# Editing a nanobody against an Arcicella Uma2 family endonuclease

The target is a Uma2 family endonuclease from Arcicella, or possibly one domain of it. The binder is a 121-residue nanobody.

Target sequence: MLTVSEKIYTVTEYFELEKTSEVKHEFVEGHLIEMPGEKKIANRIAGSLYALLLQLLNQEIFDVYFQDVRLSTVKGKRYRYLDVMVVPTIDDEDEYTVHQAVLVAEILSPTTEKTDRNEKLKEYSKIPTLQYYLLISQEEPVIELYRRNGAIFEYLFFTDKTERIDLPFFDVSFTLNDIYKKIL

Starting nanobody: QVQLVESGGGLVQAGGSLRLSCAASGFTVSSFLARWYRQAPGKEREWVAAILVKIDSTYYADSVKGRFTISRDNAKNTVYLQMNSLKPEDTAVYYCNVLVSARRPDAEDYWGQGTQVTVSA

Modelled complex:
């Protein structure tokens, strides 16, 4: 169960709070949503994806972030924490926040799964740069992919460790086993 | 064979405009990142602008924001730098640079030979 603040915060108050808070919060139109703790298996899966993307992608073009960096989905109004993000390296002077994600990934948990598939999907689909939204199960080797195709997103799902996920925007591919090996 | 040829440089009065072109050959318009750099005499080369070609995302150095515009023409396989409100401090050799791949380790960048821009007071 996620704790949502009763007080309405300005975005400036939110930024100051996050600098000193022991618990991270997402910001949704004045409300702070406390982020839950992460299971060890989810952490390992996110780390596996992070390491894989670092190996596959040209780091002169893209940075890969592993947790704890904010994504601004609506400037001044909505800020999210993703498990993994791919963002162009071109300079952004905000130390804690990125705006131009190309790929975002969530490791699904029982408490957030519905929001990840409904509210966040709609929100992320409006990010102009976004090409990929990955939803990665921590219970079984299942990955869902929302892939941009012009003005729409296509939905794909993968249920076998040997299946290959193609990311043609990056000209790379990988298998589910590349992410889940020795984890599930 | 990738080849980049810059053109459009020249002499212009302060406040004037120039449009630089970077024509690419030997690869498809699906290049990944095109960039403009400039180098004034006795100074280090500096980044000016970039475009992530596949999605037309554009980026600018603070010194040129609002005055310069990077763009592309897919039919001509060409990247442009529109330079408005030019100042004497914009005087430099301008270089085009292209990164053709998002993946490791096959990322190879290409450079043009440069085109001179001179802005008189």
């Amino acid at each position: 169960m996620l704790t949502v603040s009763e007080k309405i915060y300005t975005v400036t108050e939110y930024f100051e709070l996050e600098k000193t808070s022991e618990v991270k919060h997402e910001f949704v139109e004045g409300h702070l949503i406390e982020m839950p703790g992460e299971k060890k298996i989810a952490n390992r899966i996110a780390g596996s994806l992070y390491a894989l993307l670092l190996q596959l992608l040209n780091q002169e073009i893209f940075d890969v972030y592993f947790q704890d960096v904010r994504l601004s989905t609506v400037k001044g109004k909505r800020y999210r924490y993703l498990d993994v993000m791919v963002v162009p390296t071109i300079d952004d002077e905000d130390e804690y926040t990125v705006h131009q994600a190309v790929l975002v990934a969530e490791i699904l948990s029982p408490t957030t799964e519905k929001t990840d598939r409904n509210e966040k999907l709609k929100e992320y689909s409006k990010i102009p740069t976004l090409q990929y939204y990955l939803l990665i199960s921590q219970e079984e080797p299942v990955i869902e992919l929302y892939r941009r195709n012009g003005a729409i997103f296509e939905y794909l799902f993968f249920t076998d460790k040997t299946e290959r996920i193609d990311l043609p925007f990056f000209d790379v591919s990988f298998t589910l086993n590349d992410i889940y090996k020795k984890i599930l | 064979q990738v080849q980049l040829v810059e053109s459009g440089g020249g002499l212009v009065q302060a406040g004037g405009s120039l449009r630089l072109s970077c024509a690419a050959s030997g690869f498809t318009v699906s290049s990944f990142l095109a960039r403009w750099y400039r180098q004034a005499p006795g100074k280090e080369r500096e980044w000016v602008a970039a475009i992530l070609v596949k999605i037309d995302s554009t980026y600018y150095a603070d010194s040129v924001k609002g005055r310069f515009t990077i763009s592309r023409d897919n039919a001509k396989n060409t990247v442009y730098l529109q330079m408005n409100s030019l100042k004497p401090e914009d005087t430099a050799v301008y270089y085009c640079n292209v990164l053709v791949s998002a993946r490791r380790p096959d990322a190879e960048d290409y450079w043009g030979q440069g085109t001179q821009v001179t802005v008189s007071a």

The site on the target combines helical residues (Leu56, Phe169, Phe170), strand residues (Phe62, Pro88, Asp171, Val172) and loop residues (Leu57, Asn58, Glu60, Ile61, Ile90, Gln100, Thr129). Numbering runs sequentially along each chain, with no antibody scheme.

All structures and binding outcomes here are computed, not measured. Each round edits the current lead, the best design so far, and is compared with it.

## Round 1: p.Ser30Asn + p.Leu99Pro

The binder's Ser30, in CDR1, has no stable contact, while Leu99 in CDR3 rests on target Ile61. One would expect this variant to bind far more weakly than the starting design.

No reliable bound structure emerges. Proline may distort the base of CDR3, though either edit could be responsible.

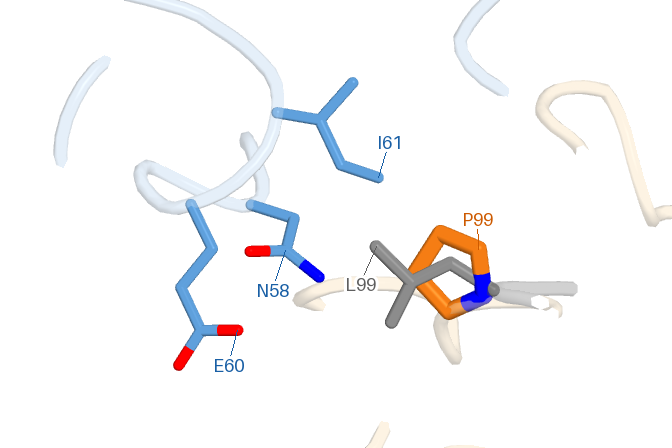
The p.Leu99Pro edit near target Asn58, Glu60 and Ile61, with the old side chain gray, the new one orange and target residues blue. Here and below, any dashes link polar atoms that lie close in one sampled model; a bond that most other predictions lack is treated as absent in the text.

## Round 2: p.Phe32Ile + p.Lys54Trp

The binder's Phe32 (CDR1) sits against target Ile61, Phe62 and Phe169, and Lys54 (CDR2) also meets Phe169. With both edits in place, predicted binding is weaker.

The variant cannot be placed with confidence. Isoleucine may underfill the aromatic patch, or tryptophan may crowd it.

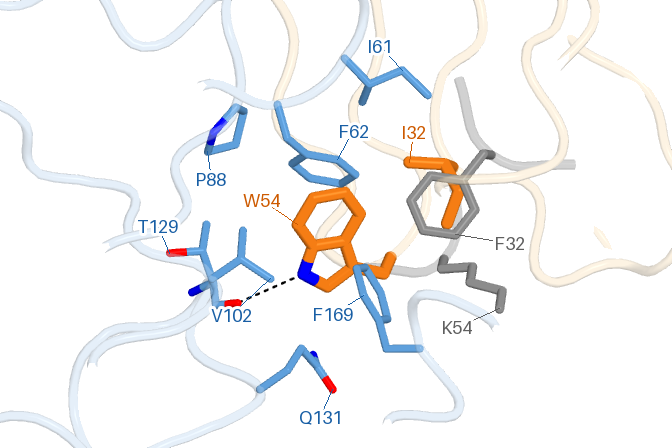
The p.Phe32Ile + p.Lys54Trp edits near target Ile61, Phe62 and Phe169.

## Round 3: p.Leu33Ile + p.Ala50Leu

The binder's Leu33 (CDR1) contacts target Ile61, and Ala50 (CDR2) grazes target Ile90. Introducing the pair is predicted to lower binding sharply.

Again the binding geometry is uncertain. Both edits keep hydrophobic chemistry, so shape or bulk is the likelier problem.

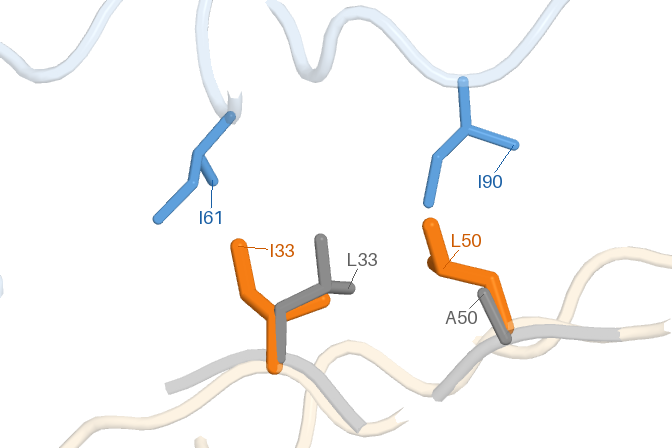
The p.Leu33Ile + p.Ala50Leu edits, overlaid on the earlier design's pose, with target Ile61 and Ile90.

## Round 4: p.Tyr59Asn

The binder's Tyr59 (CDR2) lies against target Ile90 and Gln100, hydrogen-bonding to the latter. One would expect the asparagine variant to bind more tightly, and it becomes the current lead.

Asn59 still touches Ile90 and now hydrogen-bonds to its backbone, probably a good match for a short amide. Elsewhere, binder Leu52 reaches target Pro88, while framework Trp47 leaves Ile90.

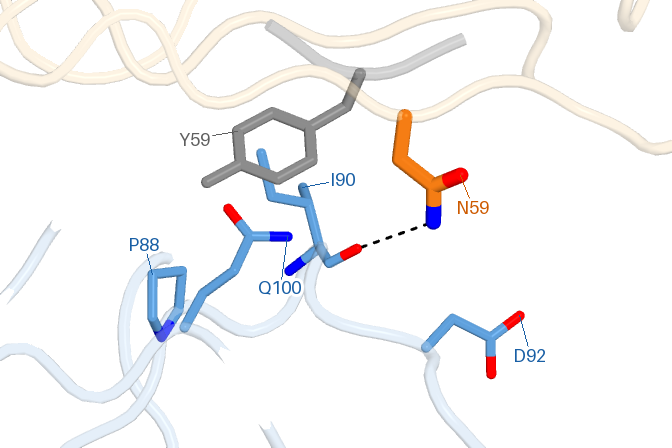
The p.Tyr59Asn edit near target Pro88, Ile90 and Gln100.

## Round 5: p.Asn59Gln

This edit lengthens the amide that bonds to the target's Ile90 backbone. With glutamine in place, modelled binding is weaker, so Asn59 stays.

Gln59 touches Ile90, as binder Ala50 now does, but the hydrogen bond is gone. The extra methylene probably carries the amide out of position.

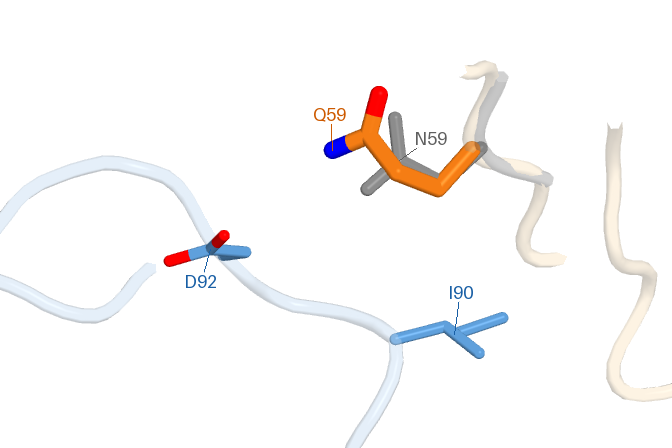
The p.Asn59Gln edit near target Ile90 and Asp92.

## Round 6: p.Ser57Leu + p.Arg104Ala

The binder's Ser57 (CDR2) hydrogen-bonds to target Gln100. Its Arg104 (CDR3) bonds to the backbones of target Leu54 and Leu56 and touches target Leu57. Introducing these edits is predicted to raise binding, and both carry forward.

The binder's new Leu57 nestles against target Pro88, Ile90 and Gln100, and its Ala50 meets Ile90. Ala104 keeps the backbone bond to Leu56 and the contact with target Leu57, though binder Arg103 loses its salt bridge to target Asp171. Added hydrophobic burial may outweigh the lost polar bonds, but neither edit is tested alone.

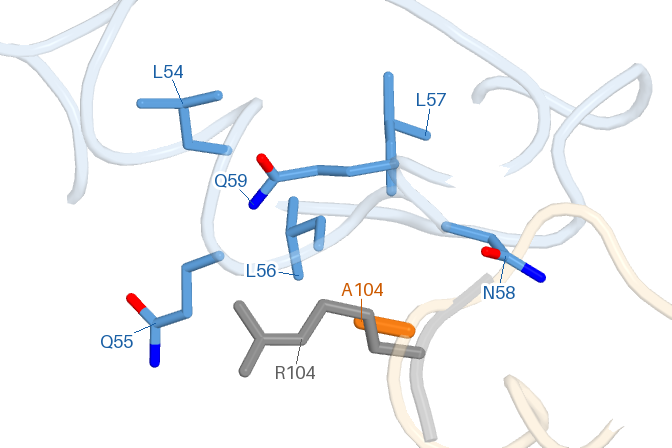
The p.Arg104Ala edit near target Leu54, Leu56 and Leu57.

## Round 7: p.Arg103Gly

The binder's Arg103 (CDR3) lies along target Asp171 and Val172 and hydrogen-bonds to the Asp171 backbone. One would expect the glycine variant to bind more weakly than the current lead.

Gly103 only skims the surface. Arginine's long side chain seems useful even without a salt bridge, and glycine may also loosen the loop.

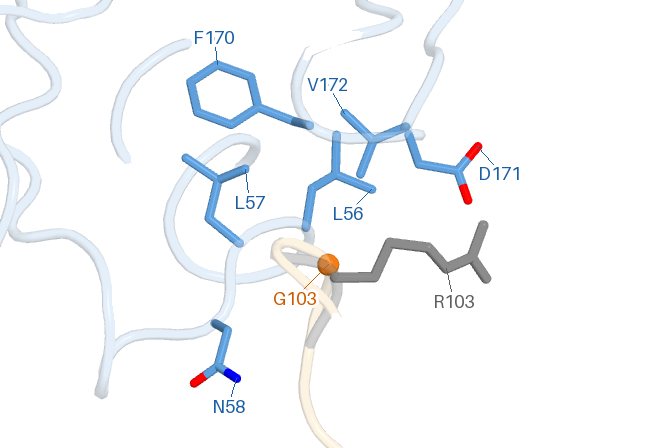
The p.Arg103Gly edit near target Phe170, Asp171 and Val172.

## Round 8: p.Leu33Thr + p.Ser101Ala

The binder's Leu33 now touches target Ile61 and Ile90, and Ser101 (CDR3) makes a backbone hydrogen bond with target Asn58. With the pair in place, computed binding is much weaker.

Ala101 preserves that bond, but Thr33 hardly reaches Ile61, and binder Arg103 loses its bond to the Asp171 backbone. Lost hydrophobic contact at position 33 is a plausible cause, although the edits are not separated.

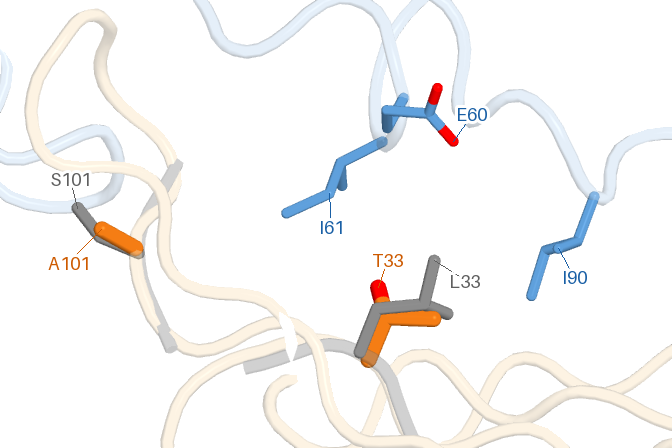
The p.Leu33Thr + p.Ser101Ala edits near target Glu60, Ile61 and Ile90.

## Round 9: p.Leu57Thr + p.Ala104Arg

The binder's Leu57 covers target Pro88, Ile90 and Gln100, while Ala104 holds target Leu56 and Leu57. Introducing threonine and restoring arginine is predicted to lower binding.

Thr57 hydrogen-bonds to Gln100 but gives up Pro88. Arg104 regains the target's Leu54 backbone, and Arg103 trades its backbone bond with Asp171 for a salt bridge. This largely reverses round 6, again suggesting that these polar bonds are not worth the exchange.

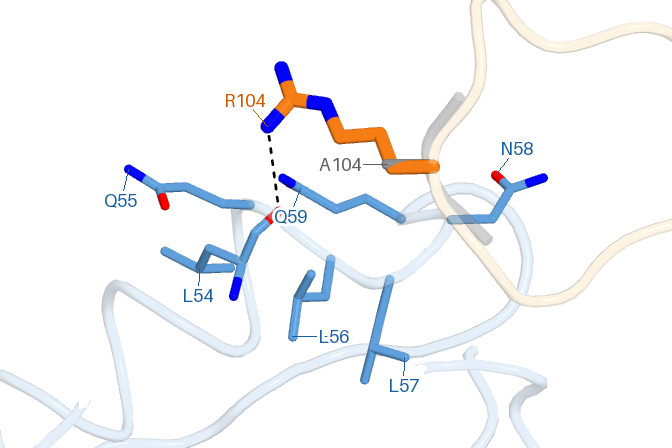
The p.Ala104Arg edit near target Leu54, Gln55, Leu56 and Leu57.

## Round 10: p.Leu52Glu

The binder's Leu52 (CDR2) leans on target Phe62 and Pro88. One would expect the glutamate variant to bind about as tightly as the current lead, which remains unchanged.

Glu52 only brushes target Ile61, Phe62 and Ile90. The leucine's contacts apparently contribute little.

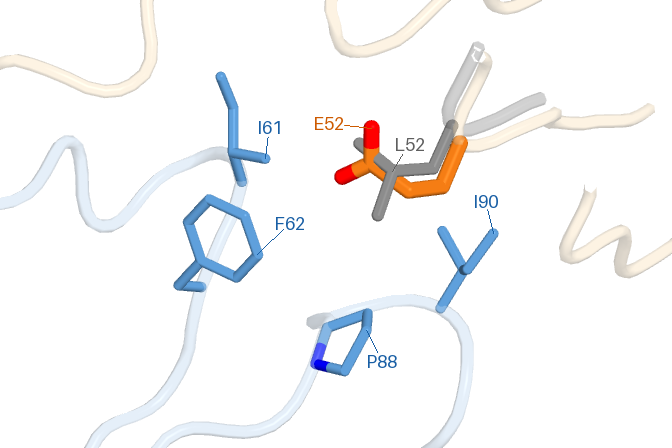
The p.Leu52Glu edit near target Ile61, Phe62, Pro88 and Ile90.

## Round 11: p.Ile55Leu + p.Pro105Ser

The binder's Ile55 (CDR2) contacts target Thr129 and Phe169, and Pro105 (CDR3) just reaches target Leu56. With these edits in place, predicted binding is stronger, giving a new lead.

Leu55 keeps the same partners, Ser105 makes no lasting contact, and binder Ala50 slips off Ile90. The contacts do not explain the gain.

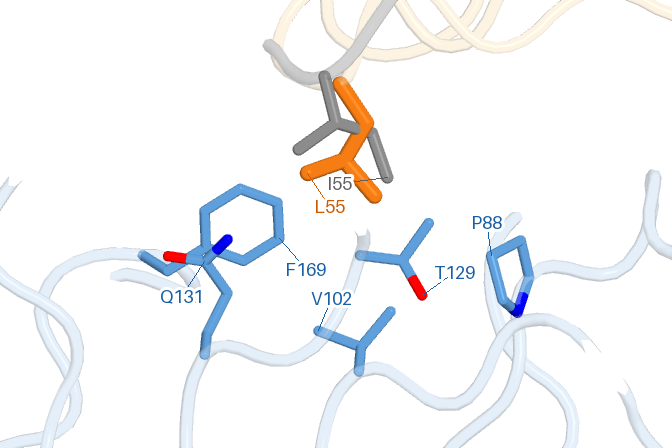
The p.Ile55Leu edit near target Val102, Thr129 and Phe169.

## Round 12: p.Leu99Phe + p.Arg103His

The binder's Leu99 meets target Ile61, and Arg103 spans target Asp171 and Val172. Introducing the two rings is predicted to lower binding.

Phe99 adds contact with target Glu60, while His103 retains only Val172. Shortening position 103 may hurt, as in round 7, but the bulkier Phe99 could share the blame.

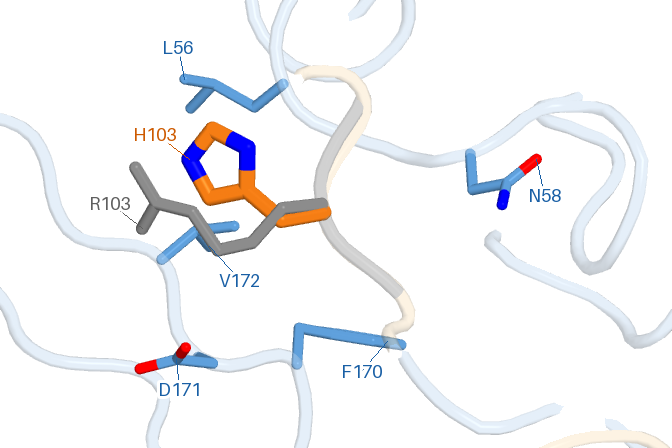
The p.Arg103His edit near target Asp171 and Val172.

## Round 13: p.Leu57Phe + p.Leu99Lys

The binder's Leu57 sits against target Pro88, Ile90 and Gln100, and Leu99 against Ile61. One would expect this variant to bind more weakly.

Phe57 extends to target Asp91 and Thr129, and Lys99 touches Glu60 as well as Ile61. Binder Arg35 loses a salt bridge to Glu60 and hydrogen-bonds to target Thr89 instead. Lysine's charge may displace that arginine, or phenylalanine may fit poorly despite its wider reach.

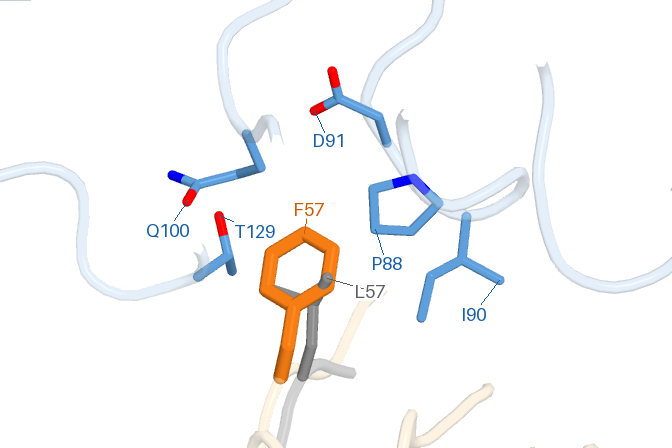
The p.Leu57Phe edit near target Pro88, Ile90, Asp91, Gln100 and Thr129.

## Round 14: p.Leu33Pro

The binder's Leu33 rests on target Ile61. With proline in its place, modelled binding is far weaker.

Pro33 still touches Ile61, but neighboring Phe32 loses target Ile61, Phe62 and Phe169. Proline probably reshapes CDR1. Together with the isoleucine and threonine variants, this suggests the position depends on leucine's particular shape.

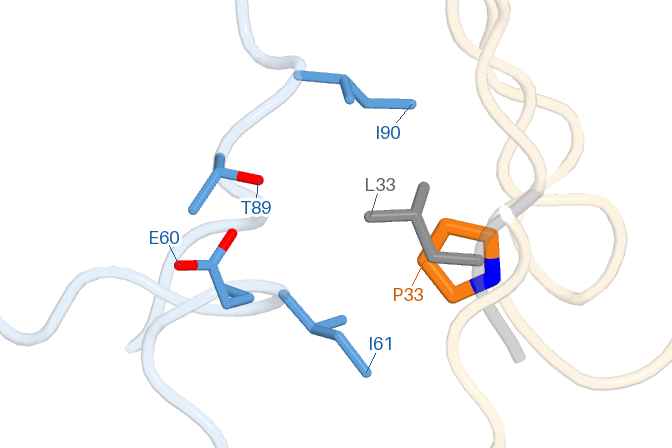
The p.Leu33Pro edit near target Glu60, Ile61 and Ile90.

## Round 15: p.Ala102Asn

The binder's Ala102 (CDR3) bonds backbone to backbone with target Asn58 and tucks against Phe62 and Phe170. Introducing asparagine is predicted to lower binding.

Asn102 keeps those contacts and adds a bond to the target's Phe169 backbone, while binder Leu52 gains Ile61 and Ile90. However, Phe32 again loses its hydrophobic partners, perhaps crowded out by the larger side chain.

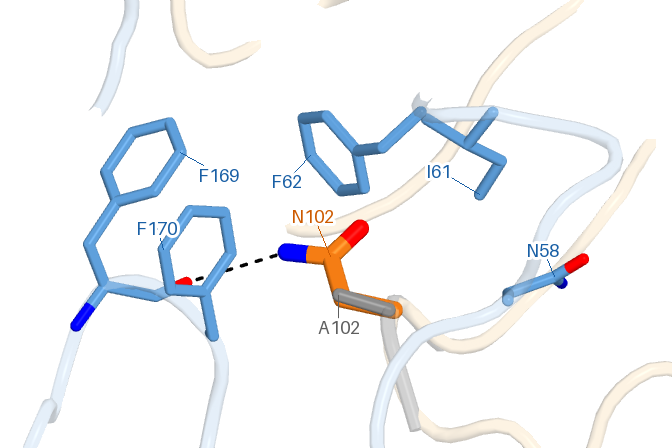
The p.Ala102Asn edit near target Asn58, Phe62, Phe169 and Phe170.

## The final design

The best design comes from round 11 and carries p.Ile55Leu + p.Ser57Leu + p.Tyr59Asn + p.Arg104Ala + p.Pro105Ser. Its interface is modelled with confidence, and its predicted binding is far stronger than the starting design's.

Final nanobody: QVQLVESGGGLVQAGGSLRLSCAASGFTVSSFLARWYRQAPGKEREWVAAILVKLDLTNYADSVKGRFTISRDNAKNTVYLQMNSLKPEDTAVYYCNVLVSARASDAEDYWGQGTQVTVSA

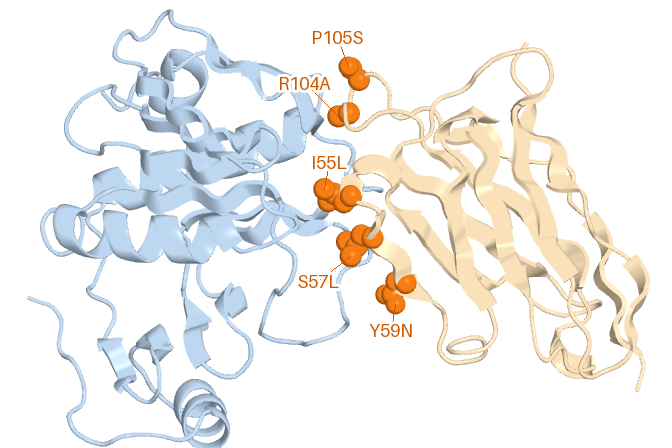
The final complex, with the target pale blue, the binder pale orange and side chains that differ from the start as orange spheres.

## What this target wants from a binder

The predictions favor close hydrophobic cover of target Ile61, Phe62 and Phe169, supplied by binder Phe32, Leu33 and Leu99, with Lys54 and Leu55 alongside Phe169. Around target Pro88 and Ile90, they favor asparagine at binder position 59 to reach the backbone, and leucine at 57, though that was only tested in paired edits.

In CDR3, the favored design makes backbone bonds to target Leu56 and Asn58, with small Ala102 against Phe170 and long Arg103 across Asp171 and Val172. Alanine suffices at 104. Binder Arg35 pairs with target Glu60, and position 52 tolerates glutamate.

The predictions argue against replacing Leu33 or Leu99, lengthening Asn59, enlarging Ala102 or shortening Arg103. An extra hydrogen bond appears to be a poor trade if it pulls Phe32 off the target.